# Substitutions in a minibinder against an Hpt domain-containing protein

The target is an Hpt domain-containing protein from Bdellovibrionota.

Target sequence: MEVPEAMQTRYVERRKQDLEVCRKNLALQKFSELEKVGHQLKGNGVTFGFDDISVIGKRMEVAAAEANVHEMEKALKDLSHWVKQHLN

Starting minibinder: QQQQQQQLERRIDDLWREAEKATSKEQLMEAIKDFVETVKKEAPGVSPNSIKIAVGLALDARSDLVDQQ

Predicted starting complex, target first:
Amino acid sequence: MEVPEAMQTRYVERRKQDLEVCRKNLALQKFSELEKVGHQLKGNGVTFGFDDISVIGKRMEVAAAEANVHEMEKALKDLSHWVKQHLN
Amino acid sequence: QQQQQQQLERRIDDLWREAEKATSKEQLMEAIKDFVETVKKEAPGVSPNSIKIAVGLALDARSDLVDQQ
Repeated sequence: MEVPEAMQTRYVERRKQDLEVCRKNLALQKFSELEKVGHQLKGNGVTFGFDDISVIGKRMEVAAAEANVHEMEKALKDLSHWVKQHLN
Repeated sequence: QQQQQQQLERRIDDLWREAEKATSKEQLMEAIKDFVETVKKEAPGVSPNSIKIAVGLALDARSDLVDQQ
């Protein structure tokens, strides 16, 4: 599917917003909110053809369900790296 | 309890704003120190883990300053 560049840019900006919200929720230990975002990323990554995002989302979902801060920190680092690679 | 969480949220927001503004490792560490001291005063019932997590995330966000030789 040909996705317009503007739609891809919006996708990346939304992931940047997700990253910022997730960092705050992790510091507040709001694991149910983190699980929801992980689930969303797992699904929308497939839709946009970004397997990396889907893998990160799955890791976030599992880490949140287990209240595993260390694994969540690792997943958010990977999300940050992905966002930086895709910002113009 | 809700009051302490609201204070923690405000201090976390302040920490991230100061971390974003920081231009050196020293400025970043000063912001972290101020955050920890302020939270201990204003929200003493807050989990130490929340403080630890917030500090770790600020360091991760500014690894460009932390990883400098």

All structures and binding outcomes described here come from calculation, and none has been measured.

## 1. Ile12Leu

Predicted affinity rises with Ile12Leu, in binder helix 1. Isoleucine rests against target Leu28, whereas leucine reaches target Lys24 and Ala27. Binder Glu20 also gains a salt bridge to target Lys16. Leucine branches farther from the backbone, which may fit it better to the nonpolar surface of the alanine and the lysine stem. This variant becomes the current lead.

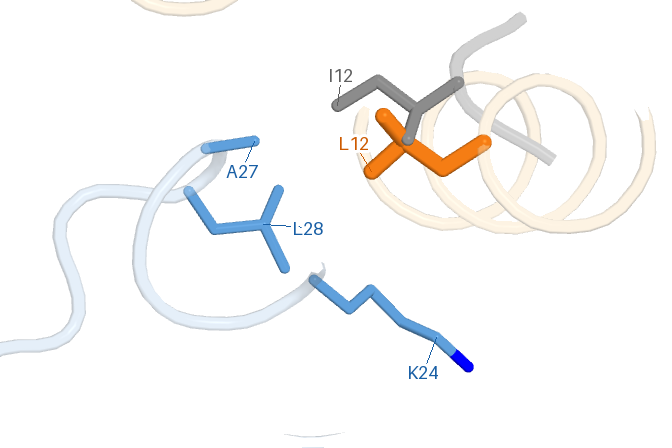
Ile12Leu beside target Lys24, Ala27 and Leu28, with the old side chain in gray, the new one in orange and target residues in blue. Only one of the repeated predictions is pictured each time, with dashes for its possible hydrogen bonds; the text counts only contacts that most of the models share.

## 2. Glu20Asp and Ser50Ile

Together, Glu20Asp in helix 1 and Ser50Ile in helix 3 are strongly disfavored by the calculation. In the current lead, binder Glu20 pairs with target Lys16, and Ser50 hydrogen-bonds to target Gln29 and the Ala27 backbone. The variant cannot be placed reliably on the target. Aspartate has a shorter reach and isoleucine lacks a hydroxyl, so either could contribute.

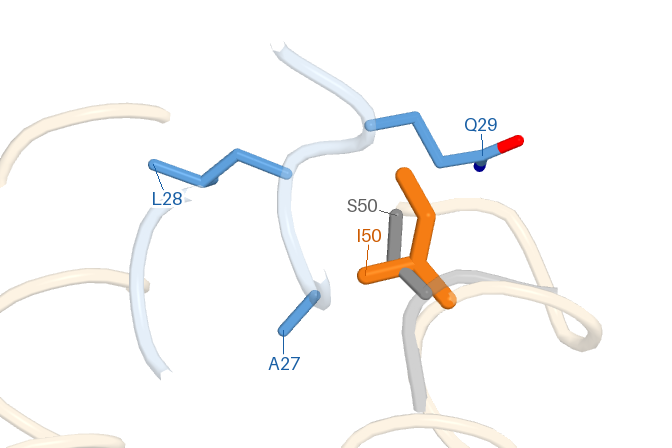
Ser50Ile, overlaid on the earlier pose, near target Ala27, Leu28 and Gln29.

## 3. Asp13Arg and Leu57Asp

The variant with Asp13Arg and Leu57Asp ranks lower than the current lead. In helix 1, Asp13 forms a salt bridge with target Lys24, while arginine finds no lasting partner. In helix 3, Leu57 lies against target Arg23 and Leu26. The variant adopts a different pose, in which Asp57 touches target Met7 and pairs with Arg10 and Arg14. Reversing one charge and adding another at a nonpolar contact plausibly makes the original site less suitable.

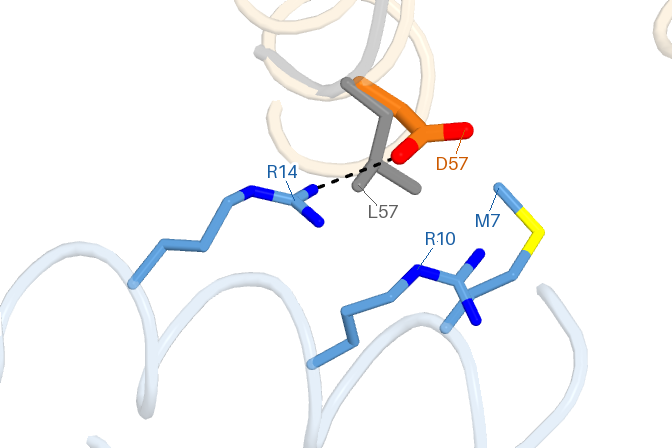
Leu57Asp with target Met7, Arg10 and Arg14, the old binder overlaid on the new pose.

## 4. Leu8His

Leu8His, in helix 1, is expected to give a weaker binder. Both side chains contact target Leu28, but the more polar histidine is probably a poorer partner for it. The hydrogen bond from binder Ser50 to target Gln29 also disappears.

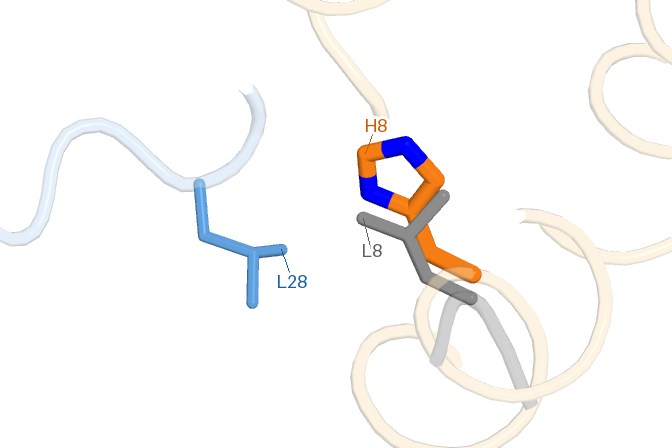
Leu8His next to target Leu28.

## 5. Gln5Glu and Glu20Ile

Gln5Glu and Glu20Ile, both in helix 1, leave the ranking about the same. Gln5 only grazes target Leu28 and Lys30, whereas Glu5 forms a salt bridge with Lys30, and binder Glu9 switches from that lysine to target Lys24. Ile20 gives up the bridge to target Lys16 and merely brushes the target's own Glu20. The gains and losses may cancel, and neither substitution is kept.

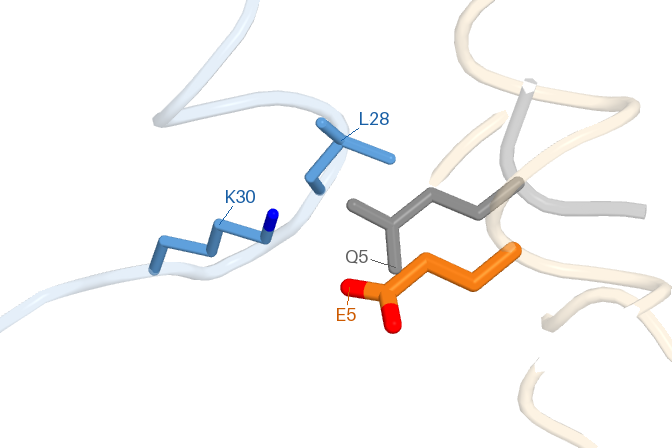
Gln5Glu with target Leu28 and Lys30.

## 6. Ser47Thr and Ala61Pro

Predicted affinity falls sharply with Ser47Thr and Ala61Pro, and no dependable complex emerges. In the current lead, loop residue Ser47 hardly reaches target Gln29, while Ala61 in helix 3 makes a backbone hydrogen bond with target Lys84. Proline tends to distort helices and is the likelier cause, although this step does not separate the two.

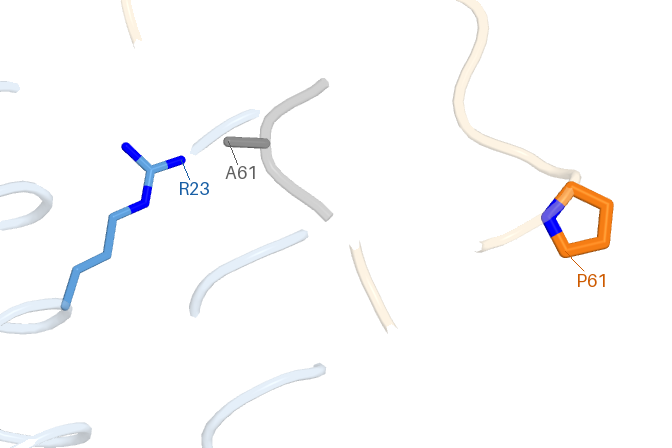
Ala61Pro, overlaid on the earlier pose, near target Arg23.

## 7. Ala54Thr and Gly56Ser

The calculation strongly favors Ala54Thr with Gly56Ser, both in helix 3. Position 54 only skims target Ala27 before and after. Gly56 has no stable contact, but Ser56 hydrogen-bonds to target Glu73 and Lys77. Nearby, binder Ile53 gains contact with target Glu73, Leu57 with target Lys77, and Asp60 with target Lys84 through a backbone hydrogen bond. Binder Glu9, Ser50 and Ile53 lose their respective contacts with target Lys30, Gln29 and Ala27.

The serine hydroxyl, able to donate and accept hydrogen bonds, suits a neighboring acid and base, and replacing glycine may also steady the helix. A contribution from Thr54 cannot be excluded. Both substitutions join Leu12 in the current lead.

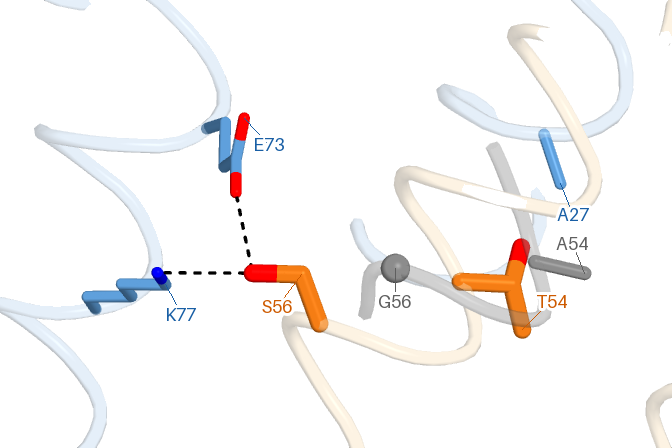
Gly56Ser and Ala54Thr with target Ala27, Glu73 and Lys77.

## 8. Leu8Trp and Trp16Ile

With Leu8Trp and Trp16Ile in helix 1, the design ranks far lower. Leu8 normally meets target Leu28 and Trp16 lies against target Arg23, but the variant has no trustworthy pose. Tryptophan may be too bulky at position 8, or isoleucine may fail to replace the broad ring against the arginine.

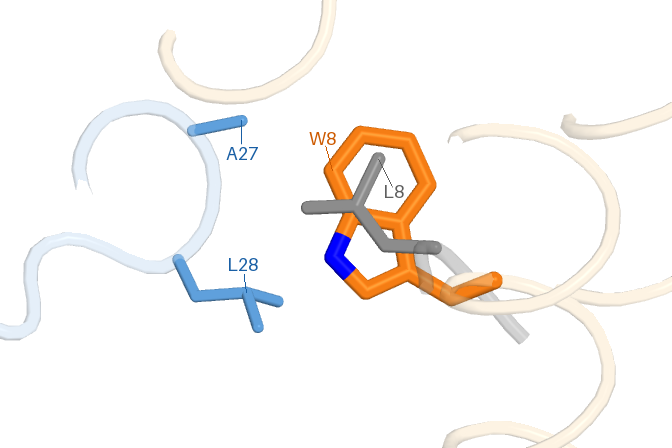
Leu8Trp near target Ala27 and Leu28.

## 9. Asp13Glu and Ser47Arg

A much weaker binder is expected from Asp13Glu combined with Ser47Arg. Its placement is uncertain, so only the old contacts offer clues. The longer glutamate keeps its charge but might misalign the salt bridge to target Lys24. Arginine brings bulk and positive charge to the loop beside target Gln29, near a lysine-rich surface.

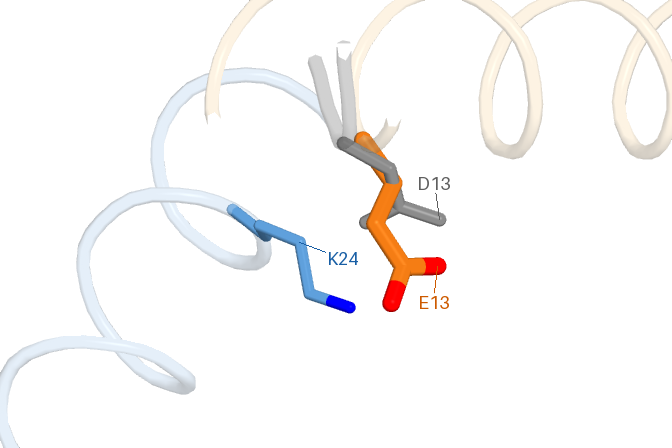
Asp13Glu, overlaid on the earlier pose, beside target Lys24.

## 10. Ala61Met

Ala61Met in helix 3 is strongly disfavored by the calculation. Methionine retains the backbone hydrogen bond with target Lys84 and adds contact with target Arg23, as does binder Leu57. Binder Glu9 gains a salt bridge to target Lys24, while Ile53 loses target Glu73. These contacts do not explain so large a drop, though the position may need a small side chain.

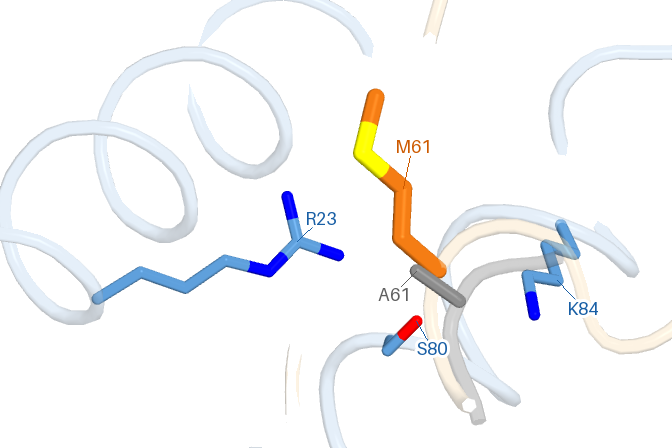
Ala61Met among target Arg23, Ser80 and Lys84.

## 11. Ile53Met

Predicted affinity falls with Ile53Met in helix 3. Either residue contacts target Leu26, Val69 and Glu73, so no lost partner accounts for the result. The branched, less flexible isoleucine may fill this largely nonpolar patch more snugly.

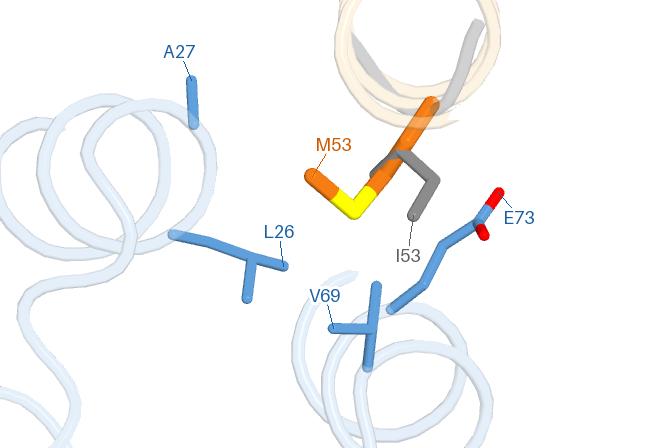
Ile53Met with target Leu26, Ala27, Val69 and Glu73.

## 12. Gly45Ser

The loop substitution Gly45Ser ranks about level with the current lead and is not retained. Neither residue engages the target consistently. Binder Ser50 loses its hydrogen bond to the target Ala27 backbone, which suggests that this bond is not essential.

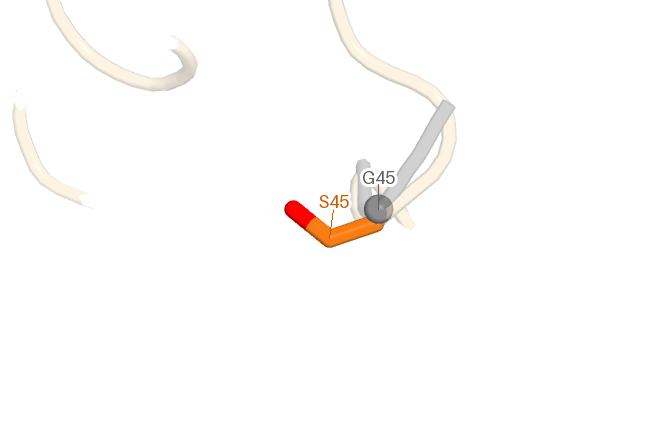
Gly45Ser, with no target residue close enough to be drawn.

## 13. Leu12Asp and Ala61Val

The pair Leu12Asp and Ala61Val ranks far lower and yields no reliable pose. In the current lead, Leu12 sits against target Lys24, Ala27 and Leu28, and Ala61 has its backbone bond with target Lys84. Aspartate would put a charge on a mostly nonpolar patch, while valine adds bulk and suits a helix less well than alanine. Either could be responsible.

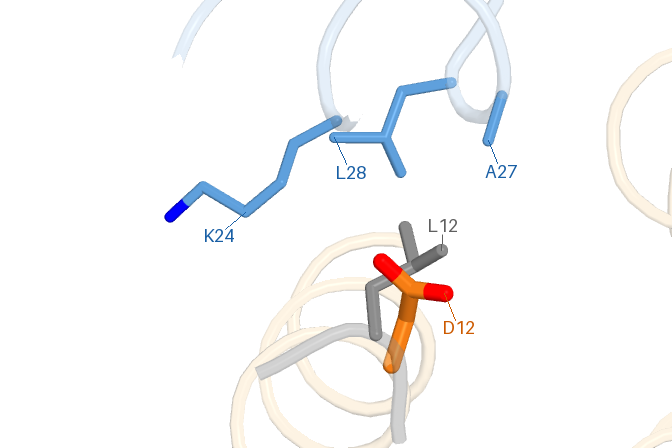
Leu12Asp, overlaid on the earlier pose, with target Lys24, Ala27 and Leu28.

## 14. Ala19Val and Val66Ala

Predicted affinity is essentially unchanged by Ala19Val in helix 1 and Val66Ala in helix 4. Neither position holds a target contact before or after. Binder Trp16 gains contact with target Lys24, Leu57 with target Arg23, and Asp60 with target Ser80, without evident benefit. The current lead stands.

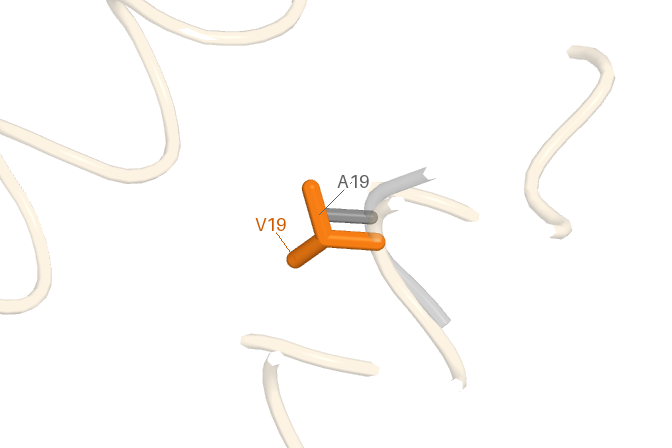
Ala19Val, with no target residue near enough to show.

## 15. Lys52Arg

Lys52Arg in helix 3 is neither favored nor disfavored to any clear degree. Lysine has no steady partner, whereas arginine forms a salt bridge with target Glu73. Binder Leu57 and Asp60 gain contacts with target Arg23 and Ser80, but Leu12 and Ile53 lose theirs with target Lys24 and Glu73. The lost packing may offset the new bridge, and the substitution is not carried forward.

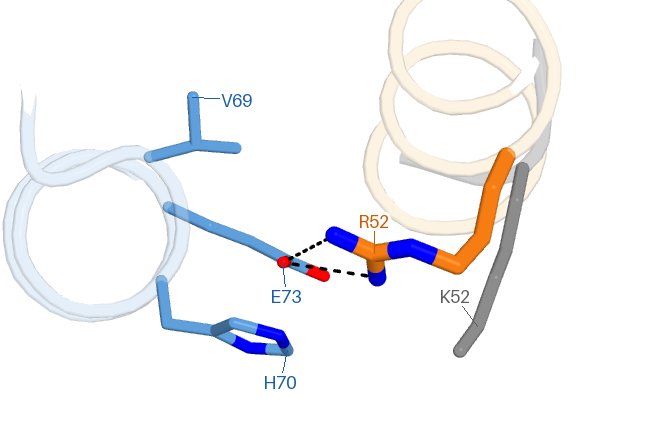
Lys52Arg beside target Val69, His70 and Glu73.

## 16. Gln7Glu

The ranking hardly moves with Gln7Glu, which is not kept. This helix 1 position makes no persistent target contact in either form, consistent with its tolerance of a new charge.

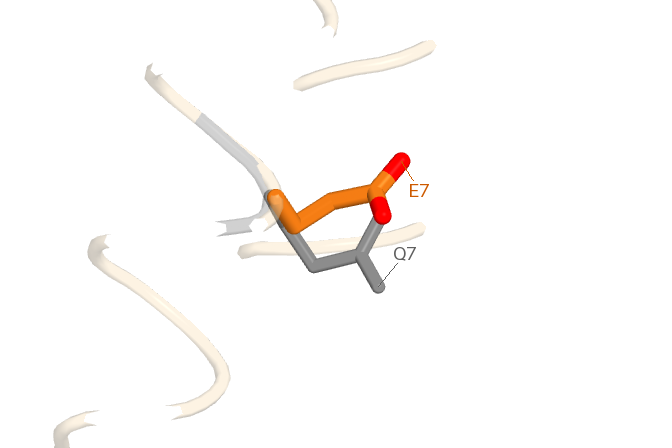
Gln7Glu, with no target residue within drawing distance.

## 17. Gln5Ile and Glu9Arg

Gln5Ile and Glu9Arg in helix 1 bring a large fall in predicted affinity. In the current lead, Gln5 hydrogen-bonds to the backbone of target Leu28, and Glu9 rests against the same residue. Ile5 cannot make that bond and only grazes Leu28, while Arg9 comes close to the likewise positive target Lys30. The missing bond and the repulsion may both matter.

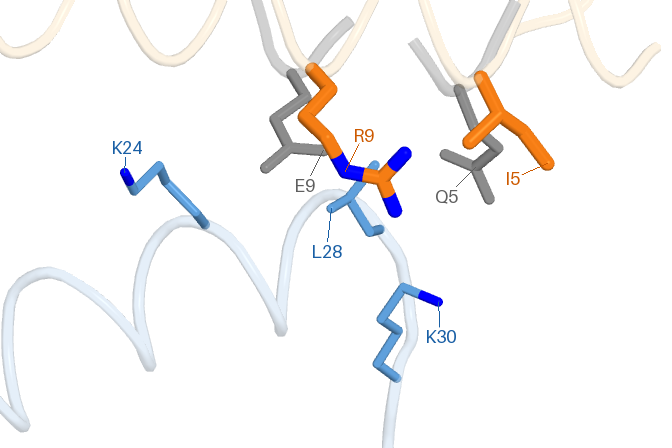
Glu9Arg and Gln5Ile with target Lys24, Leu28 and Lys30.

## 18. Leu12Lys

Leu12Lys is expected to give a far weaker binder. Leucine covers target Lys24, Ala27 and Leu28, whereas the lysine variant has no well-defined position on the target. A charged group probably fits this nonpolar patch poorly, especially a positive one beside Lys24. Here the loss can be assigned to position 12 alone.

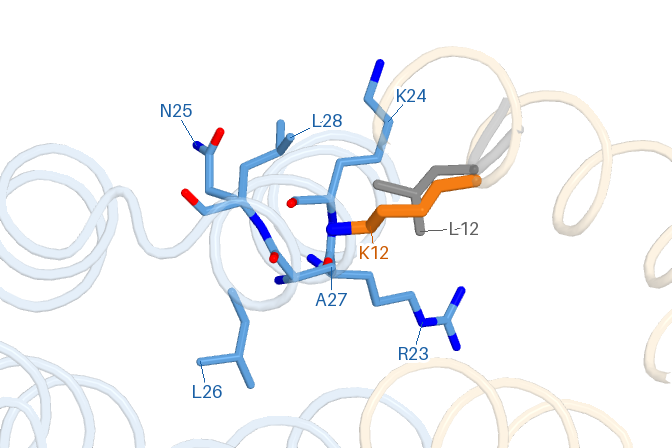
Leu12Lys, overlaid on the earlier pose, with target residues Arg23 through Leu28.

## Final design and target preferences

The best design is that of step 7, carrying Ile12Leu, Ala54Thr and Gly56Ser. It ranks far higher than the start, and its interface is predicted with confidence.

Final sequence: QQQQQQQLERRLDDLWREAEKATSKEQLMEAIKDFVETVKKEAPGVSPNSIKITVSLALDARSDLVDQQ

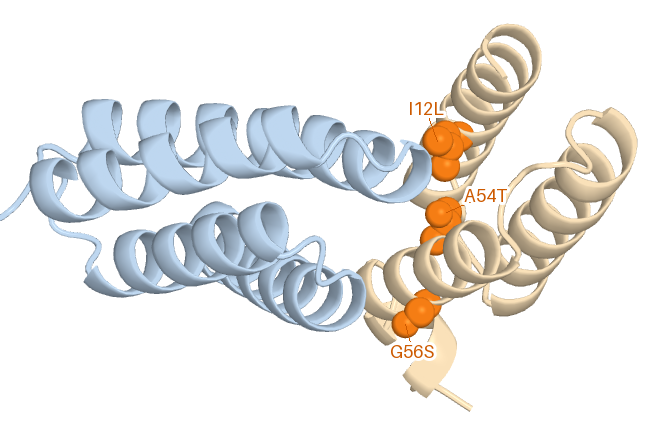
The final complex, with the target in pale blue, the binder in pale orange and the side chains that differ from the start as orange spheres.

The predictions favor an interface carried by binder helices 1 and 3. On helix 1, they prefer leucine at positions 8 and 12, against target Leu28 and, for Leu12, also Lys24 and Ala27. Around these, binder Trp16 covers target Arg23, Gln5 bonds to the target Leu28 backbone, and the acidic Glu9 and Asp13 lie near target lysines. These four were changed only in pairs, so their individual importance is less certain.

On helix 3, the predictions favor a branched hydrophobic Ile53 against target Leu26 and Val69, and a small hydroxyl-bearing Ser56, introduced with Thr54, facing target Glu73 and Lys77. Binder Leu57 and Asp60 also lie against Lys77, with Asp60 hydrogen-bonded to target His81 and Lys84. Alanine fares best among the residues tried at position 61.

The calculations argue against charge at binder position 12, histidine at 8, methionine at 53 and bulk at 61. Paired substitutions also caution against positive charge at 9 or 13 and an acid at 57. Changes at positions without target contact, or an extra salt bridge at the edge of the interface, bring no clear predicted gain.